Designing a minibinder against an ABM domain-containing protein from Rhodospirillales

Target sequence: MVTEFADILVKPGMEQDFIAGAQKSKPLFLASKGCHGMSVQRLVEEPTRFVLLVQWESVAAHEAFRATEAFTQWRANVSACFEKPPQVWHGEVVI

Starting binder sequence: MKFEDLPKLAQEAILNIKKYAIKYRKEGRAEELKTFLEIMIEDGGIDKDKEVLEIAKDVLKDAVKEGSEEDRKKFEEVFEKYGN

Modelled complex:
């Protein structure tokens, strides 16, 4: 099990459009093979910045998702809101 | 190298991008088409290999071939950013 983190900076004024697009996209993640959960958090200190948190069985499961139509749909739902390309990394629970 | 020589996952990703680019074209959303392509090219690492970039450009060109001049202009602007 790993957690995908995506740092998503949204264009000022497009925050609600991003939230709506992310909400519409949540089923696409949850239906994906090896996905165990998906959420998006808005930074309290920086309201135009969001973190996508996805629980994957493995990094390979996440990488396979990126080749699916579901991933392309997810990006189509939100990419107009992005100020810049997201930065993505993976973590695993140690405590 | 040709499109068919790419890994199967890369072929599928490029075809998915094409499908959605066609959707933006048919809906008259040229600025969103440009942004979508830019994000997908960088996110997929297509911009890191010039040979892959040229293959992707050739395949994705079909998405705008029956579009407006604005659609084609936005398409060209994307690929000028990343390559030749």
């Amino acid at each position: 099990m790993v957690t995908e983190f995506a740092d998503i900076l949204v264009k000022p004024g497009m925050e609600q459009d991003f939230i709506a697009g992310a909400q519409k996209s949540k089923p696409l993640f949850l239906a994906s093979k090896g996905c165990h959960g998906m959420s998006v958090q808005r930074l309290v200190e920086e309201p135009t910045r969001f973190v996508l948190l996805v629980q994957w069985e493995s990094v390979a499961a996440h990488e396979a998702f990126r080749a699916t139509e579901a991933f392309t749909q997810w990006r189509a739902n939100v990419s107009a809101c992005f100020e810049k390309p997201p930065q993505v990394w993976h973590g695993e629970v140690v405590i | 190298m040709k499109f068919e020589d790419l890994p199967k996952l890369a072929q599928e990703a490029i075809l998915n991008i094409k499908k959605y680019a066609i959707k933006y074209r048919k809906e008259g959303r040229a600025e969103e088409l440009k942004t979508f392509l830019e994000i997908m090219i960088e996110d997929g690492g297509i911009d890191k290999d010039k040979e892959v970039l040229e293959i992707a450009k050739d395949v994705l060109k079909d998405a705008v071939k029956e579009g407006s001049e604005e659609d084609r202009k936005k398409f060209e602007e994307v690929f000028e950013k990343y390559g030749n």

All structures and outcomes described here are computed predictions, and none has been tested in the laboratory.

Problem: What happens when the starting binder takes Y20→W in helix 1, with M40→H and G44→L in helix 2?

Solution: Predicted binding is reduced. Originally, Y20 lies against target E69, T72, Q73 and A76 and hydrogen bonds to Q73, M40 rests on target F71 and R75, and G44 makes no steady contact. The mutant cannot be placed reliably on the target, and no single mutation can be blamed.

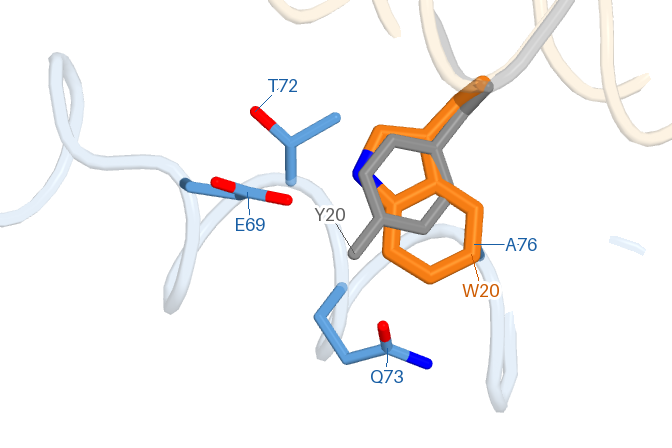
Y20→W is overlaid on the earlier pose near target E69, T72, Q73 and A76, with the old side chain gray, the new one orange and target residues blue. Throughout, dashed lines are the polar contacts of just the one model drawn; the discussion ignores those that don't recur across predictions.

Problem: How does the starting binder respond to L9→I, N16→L and D43→W?

Solution: The calculation disfavors this mutant and finds no dependable pose. Beforehand, L9 touches target A67, N16 hydrogen bonds to that alanine's backbone, and D43 forms salt bridges with target R66 and R75. Leucine and tryptophan cannot reproduce those polar interactions, which may explain the loss.

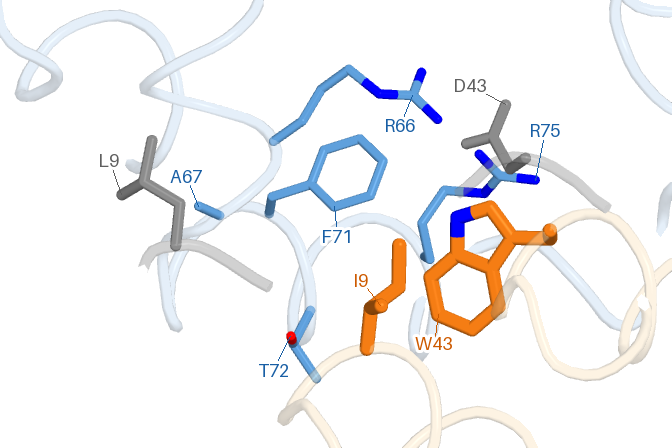
D43→W and L9→I are shown with target R66, A67, F71, T72 and R75.

Problem: What about N16→R, M40→F and E42→T?

Solution: Predicted binding is weaker, so the starting design stays. There, N16 sits against target E69 and T72, M40 against target F71 and R75, and E42 against target P85. Larger side chains at 16 and 40 may crowd the interface, but the mutant's placement is too uncertain to tell.

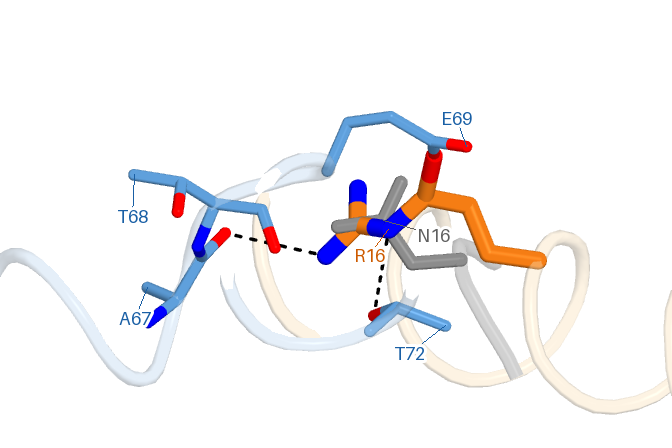
N16→R is shown with target A67, T68, E69 and T72.

Problem: What does Y24→F in helix 1 do alone?

Solution: Predicted binding is greatly improved, and this becomes the best design so far. Tyrosine hydrogen bonds to the backbone of target A76, whereas phenylalanine, lacking the hydroxyl, packs against that residue. Helix 2 gains contacts too: binder E32 and T35 reach target A80, and binder F36 reaches target R75. A purely nonpolar ring probably lets both helices settle against this alanine patch.

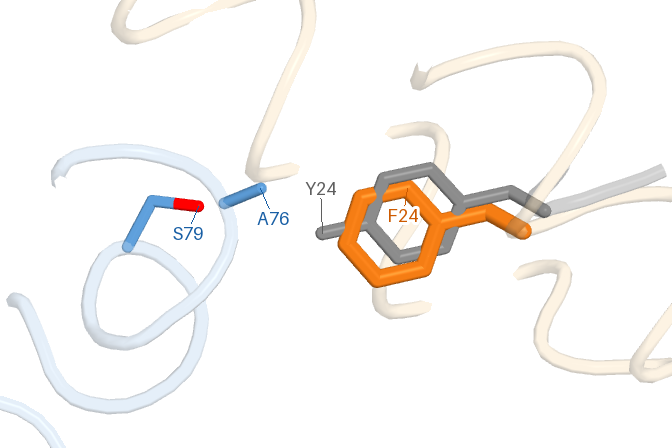
Y24→F is shown beside target A76 and S79.

Problem: With F24 in place, what follows from K19→R and Y20→R?

Solution: The mutant is a much poorer predicted binder. R19 keeps the salt bridge to target E69 but loses lysine's packing there. R20 touches only target T72, giving up tyrosine's broad contact and its hydrogen bonds to target E69 and Q73. Binder M40 also leaves target T72. Arginine seems a poor substitute for the ring, although either mutation could contribute.

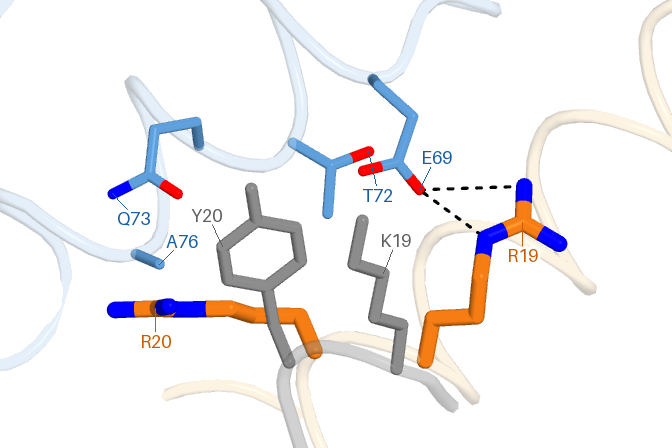
Y20→R and K19→R appear with target E69, T72, Q73 and A76.

Problem: How does D43→L in helix 2 fare?

Solution: Predicted binding is far weaker, and no reliable complex emerges. D43 pairs with target R66 and R75 and also makes a backbone hydrogen bond with R66. Leucine is similar in size but uncharged, which suggests that these arginines need a negative partner.

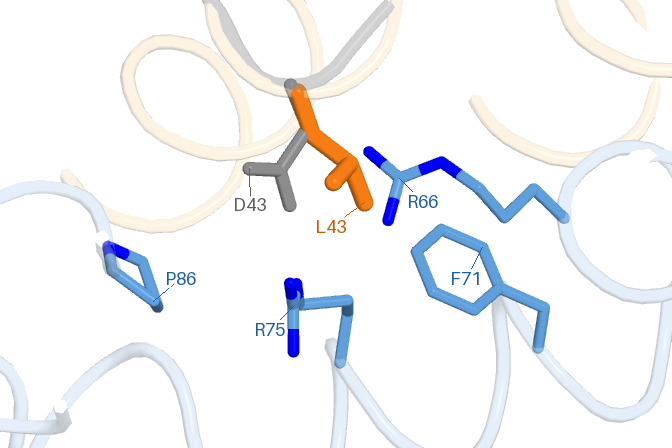
D43→L is overlaid on the earlier pose near target R66, F71, R75 and P86.

Problem: What is the effect of L9→S, Y20→W and F24→Y, all in helix 1?

Solution: They are strongly disfavored by the calculation, which leaves the pose unresolved. Serine removes the hydrophobic side chain that meets target A67, tryptophan replaces the ring that hydrogen bonds to target E69 and Q73, and tyrosine undoes the earlier gain at target A76. Each may play a part.

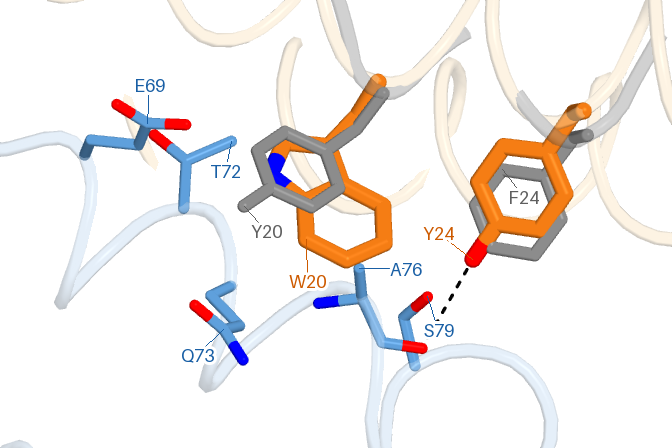
Y20→W and F24→Y appear with target E69, T72, Q73, A76 and S79.

Problem: What if F24→Y is paired with K19→F?

Solution: Predicted binding is sharply reduced, with no trustworthy placement. Phenylalanine cannot replace the salt bridge from K19 to target E69, and the ring that packs against target A76 regains its hydroxyl. Both changes plausibly cost something.

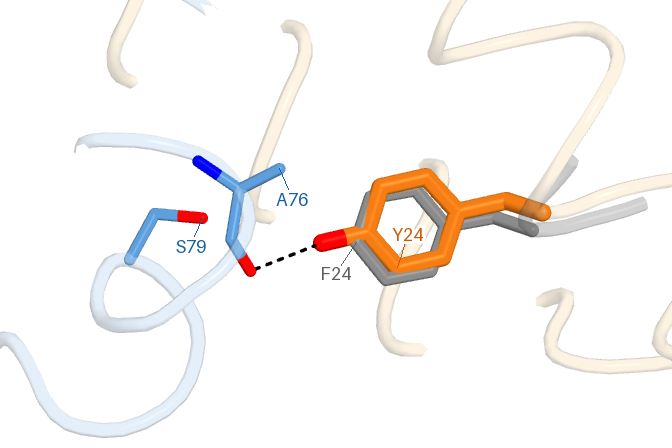
F24→Y is shown beside target A76 and S79.

Problem: Where do A13→L, Y20→E and F24→L lead?

Solution: The result is a far poorer predicted binder of uncertain orientation. A13 only grazes target A67, while Y20 and F24 cover the target helix from E69 to A76. Losing both rings, and bringing a negative charge toward target E69, probably outweighs anything the leucines offer.

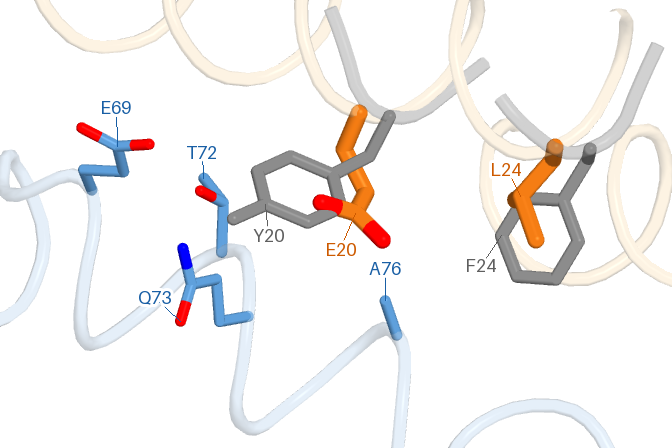
Y20→E and F24→L appear with target E69, T72, Q73 and A76.

Problem: What comes of E12→Q in helix 1, with E32→D and I39→V in helix 2?

Solution: Predicted binding is stronger, and all three mutations are carried forward. Q12 loses a marginal contact with target A67, and D32 still meets target A80, though binder T35 no longer does. V39 keeps target F82 but drops isoleucine's contacts with target S79 and P85. These thinner contacts do not explain the gain.

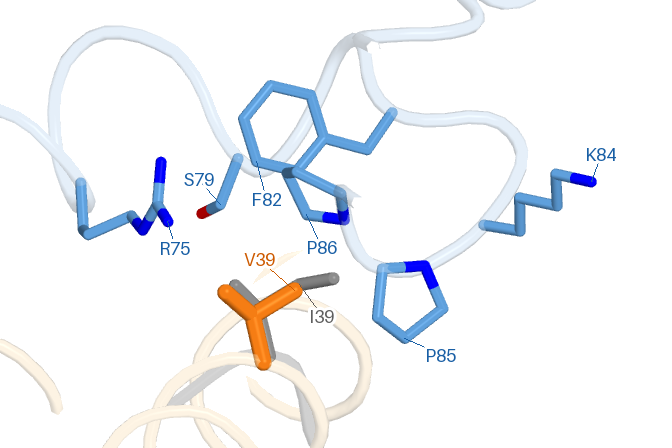
I39→V is shown with target residues including S79, F82 and P85.

Problem: How does this new best design so far take N16→T and Y20→R?

Solution: Predicted binding is greatly reduced, and the mutant finds no convincing pose. N16 and Y20 both lie against target E69 and T72, with Y20 hydrogen bonding to E69. Although arginine could in principle pair with that glutamate, both mutants containing R20 fare badly, hinting that the ring matters more.

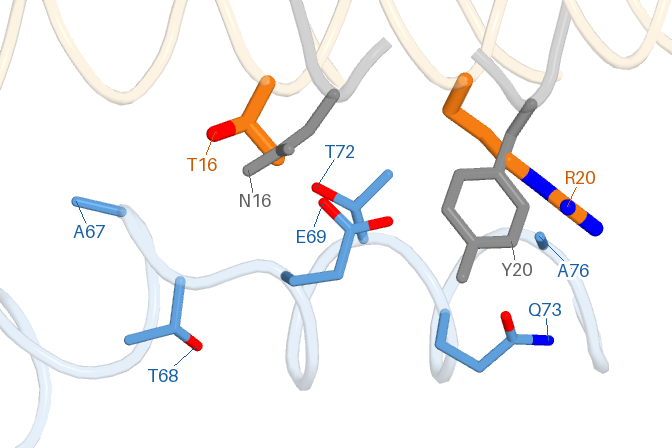
Y20→R and N16→T appear with target residues including E69, T72, Q73 and A76.

Problem: What does K19→I do by itself?

Solution: It makes predicted binding much weaker. Lysine packs against target E69 and forms a salt bridge with it, while the shorter, uncharged isoleucine has no steady contact. Binder M40 also loses target T72. The charge pair appears to anchor this side of the interface.

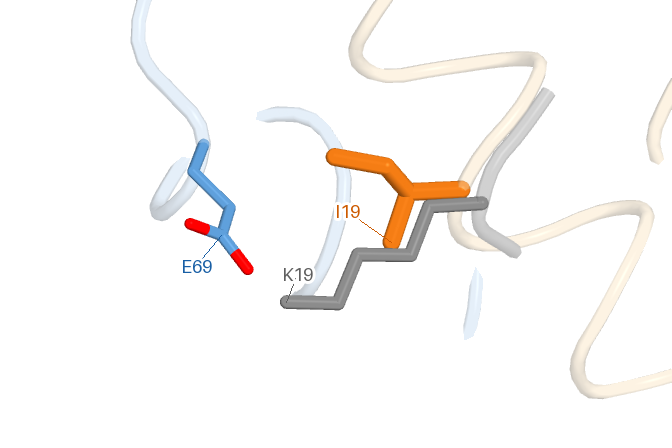
K19→I is shown beside target E69.

Problem: What happens with L9→A, D32→E and E42→I?

Solution: This mutant is a poorer predicted binder. Alanine only brushes target A67, where leucine packs against it, while E32 and I42 keep the contacts with target A80 and P85, respectively. Lost packing at position 9 is a possible cause, but it is not tested alone.

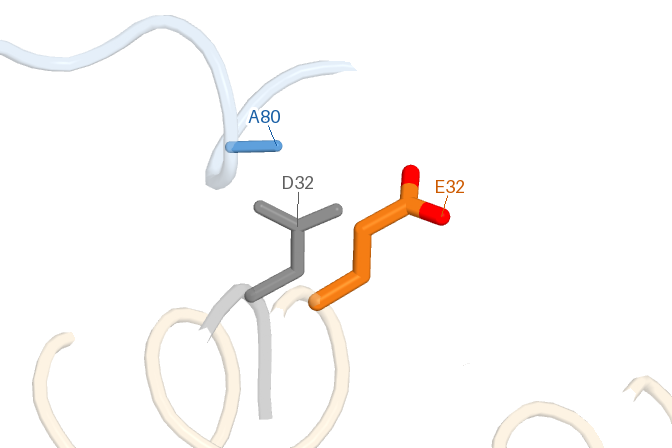
D32→E is shown beside target A80.

Problem: How does the calculation treat K19→E?

Solution: It strongly disfavors the mutation. The salt bridge with target E69 gives way to two negative charges close together, which presumably repel. Together with K19→I, this points to a need for positive charge here.

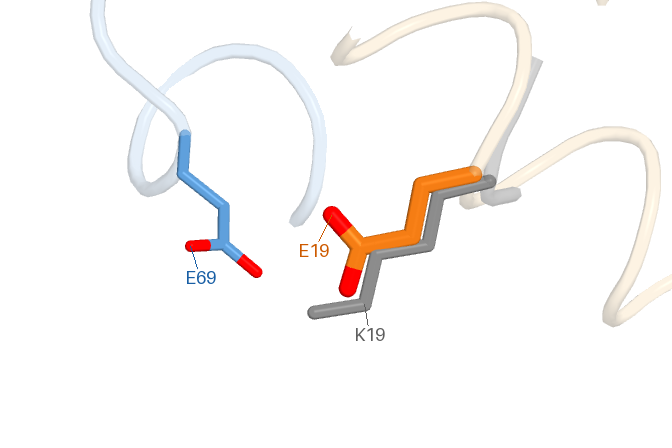
K19→E is shown beside target E69.

Problem: What results from F24→W and F36→M?

Solution: Predicted binding is far weaker, and the complex cannot be modelled with confidence. F24 and F36 converge on target A76 from different helices, and F36 also meets target T72 and R75. Enlarging one ring and swapping the other for a flexible chain may spoil their shared fit.

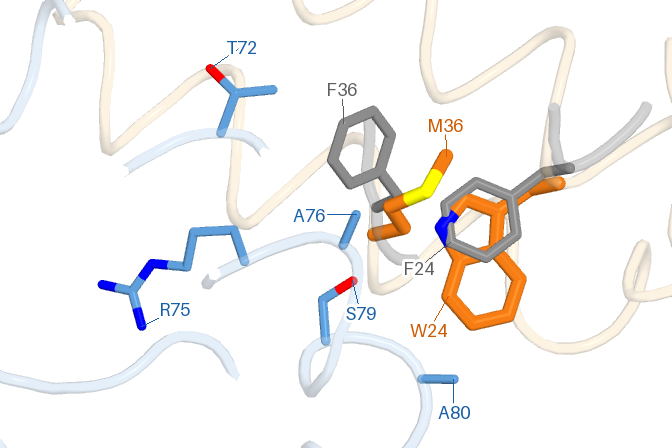
F36→M and F24→W appear with target T72, R75, A76, S79 and A80.

Problem: And M40→Y with E42→R in helix 2?

Solution: Predicted binding drops steeply, leaving no clear pose. M40 fits against target F71, T72 and R75, and E42 against target P85. A rigid ring may not fit where methionine does, and added positive charge may be unwelcome near the target's arginines.

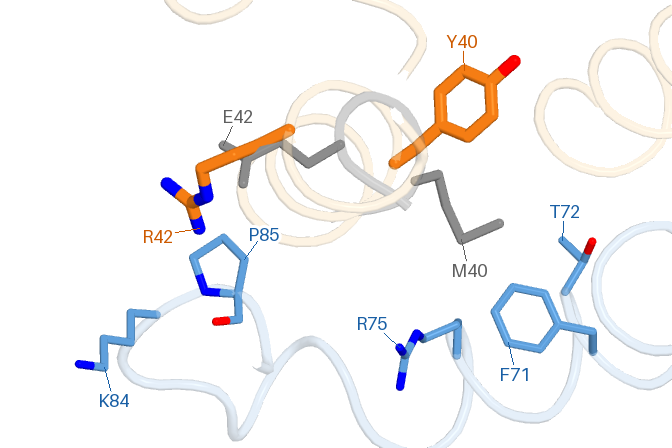
M40→Y and E42→R are overlaid on the earlier pose near target F71, T72, R75, K84 and P85.

Problem: What do K8→P in helix 1 and G44→L in helix 2 do?

Solution: Predicted binding is improved, and both mutations are kept. Position 8 has no steady target contact before or after, but leucine, unlike glycine, packs against target R66. That contact may help, though an effect of proline on the binder's shape cannot be excluded. The result also suggests that the first mutant suffers from Y20→W or M40→H rather than G44→L.

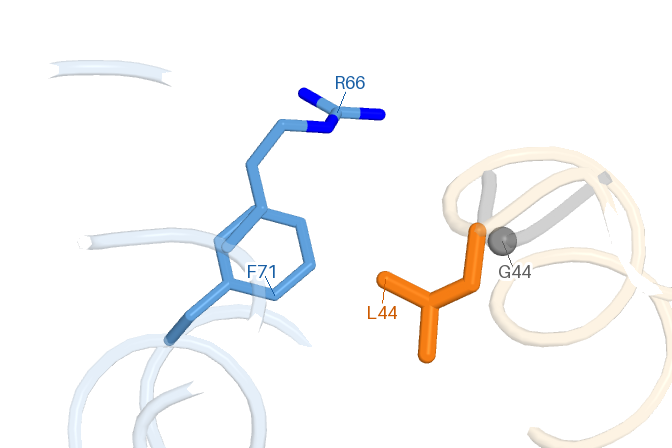
G44→L is shown beside target R66 and F71.

The best design overall carries K8→P, E12→Q, Y24→F, E32→D, I39→V and G44→L. Its predicted binding is far stronger than that of the starting design, and its interface is modelled with confidence.

Final binder sequence: MKFEDLPPLAQQAILNIKKYAIKFRKEGRAEDLKTFLEVMIEDLGIDKDKEVLEIAKDVLKDAVKEGSEEDRKKFEEVFEKYGN

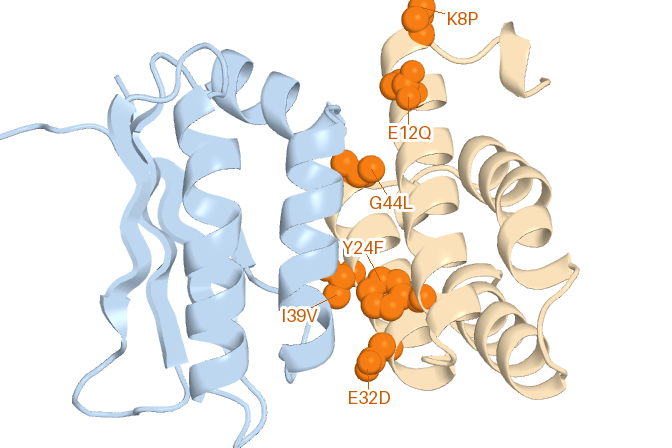
The final complex has the target in pale blue and the binder in pale orange, with side chains that differ from the start as orange spheres.

Against this target, the predictions favor a largely nonpolar binder surface flanked by matched charges. Single mutations give the clearest guidance: lysine at 19 for target E69, aspartate at 43 for target R66 and R75, and phenylalanine rather than tyrosine at 24 for target A76. Combined mutations suggest keeping binder N16, Y20, F36 and the flexible M40 along the target helix, with L9, V39 and L44 meeting target A67, F82 and R66, respectively.

The predictions disfavor removing the charge at 19 or 43, or reversing it at 19. Every mutant that replaces Y20 or puts a ring at 40 is also a poorer predicted binder, although those changes always come with others.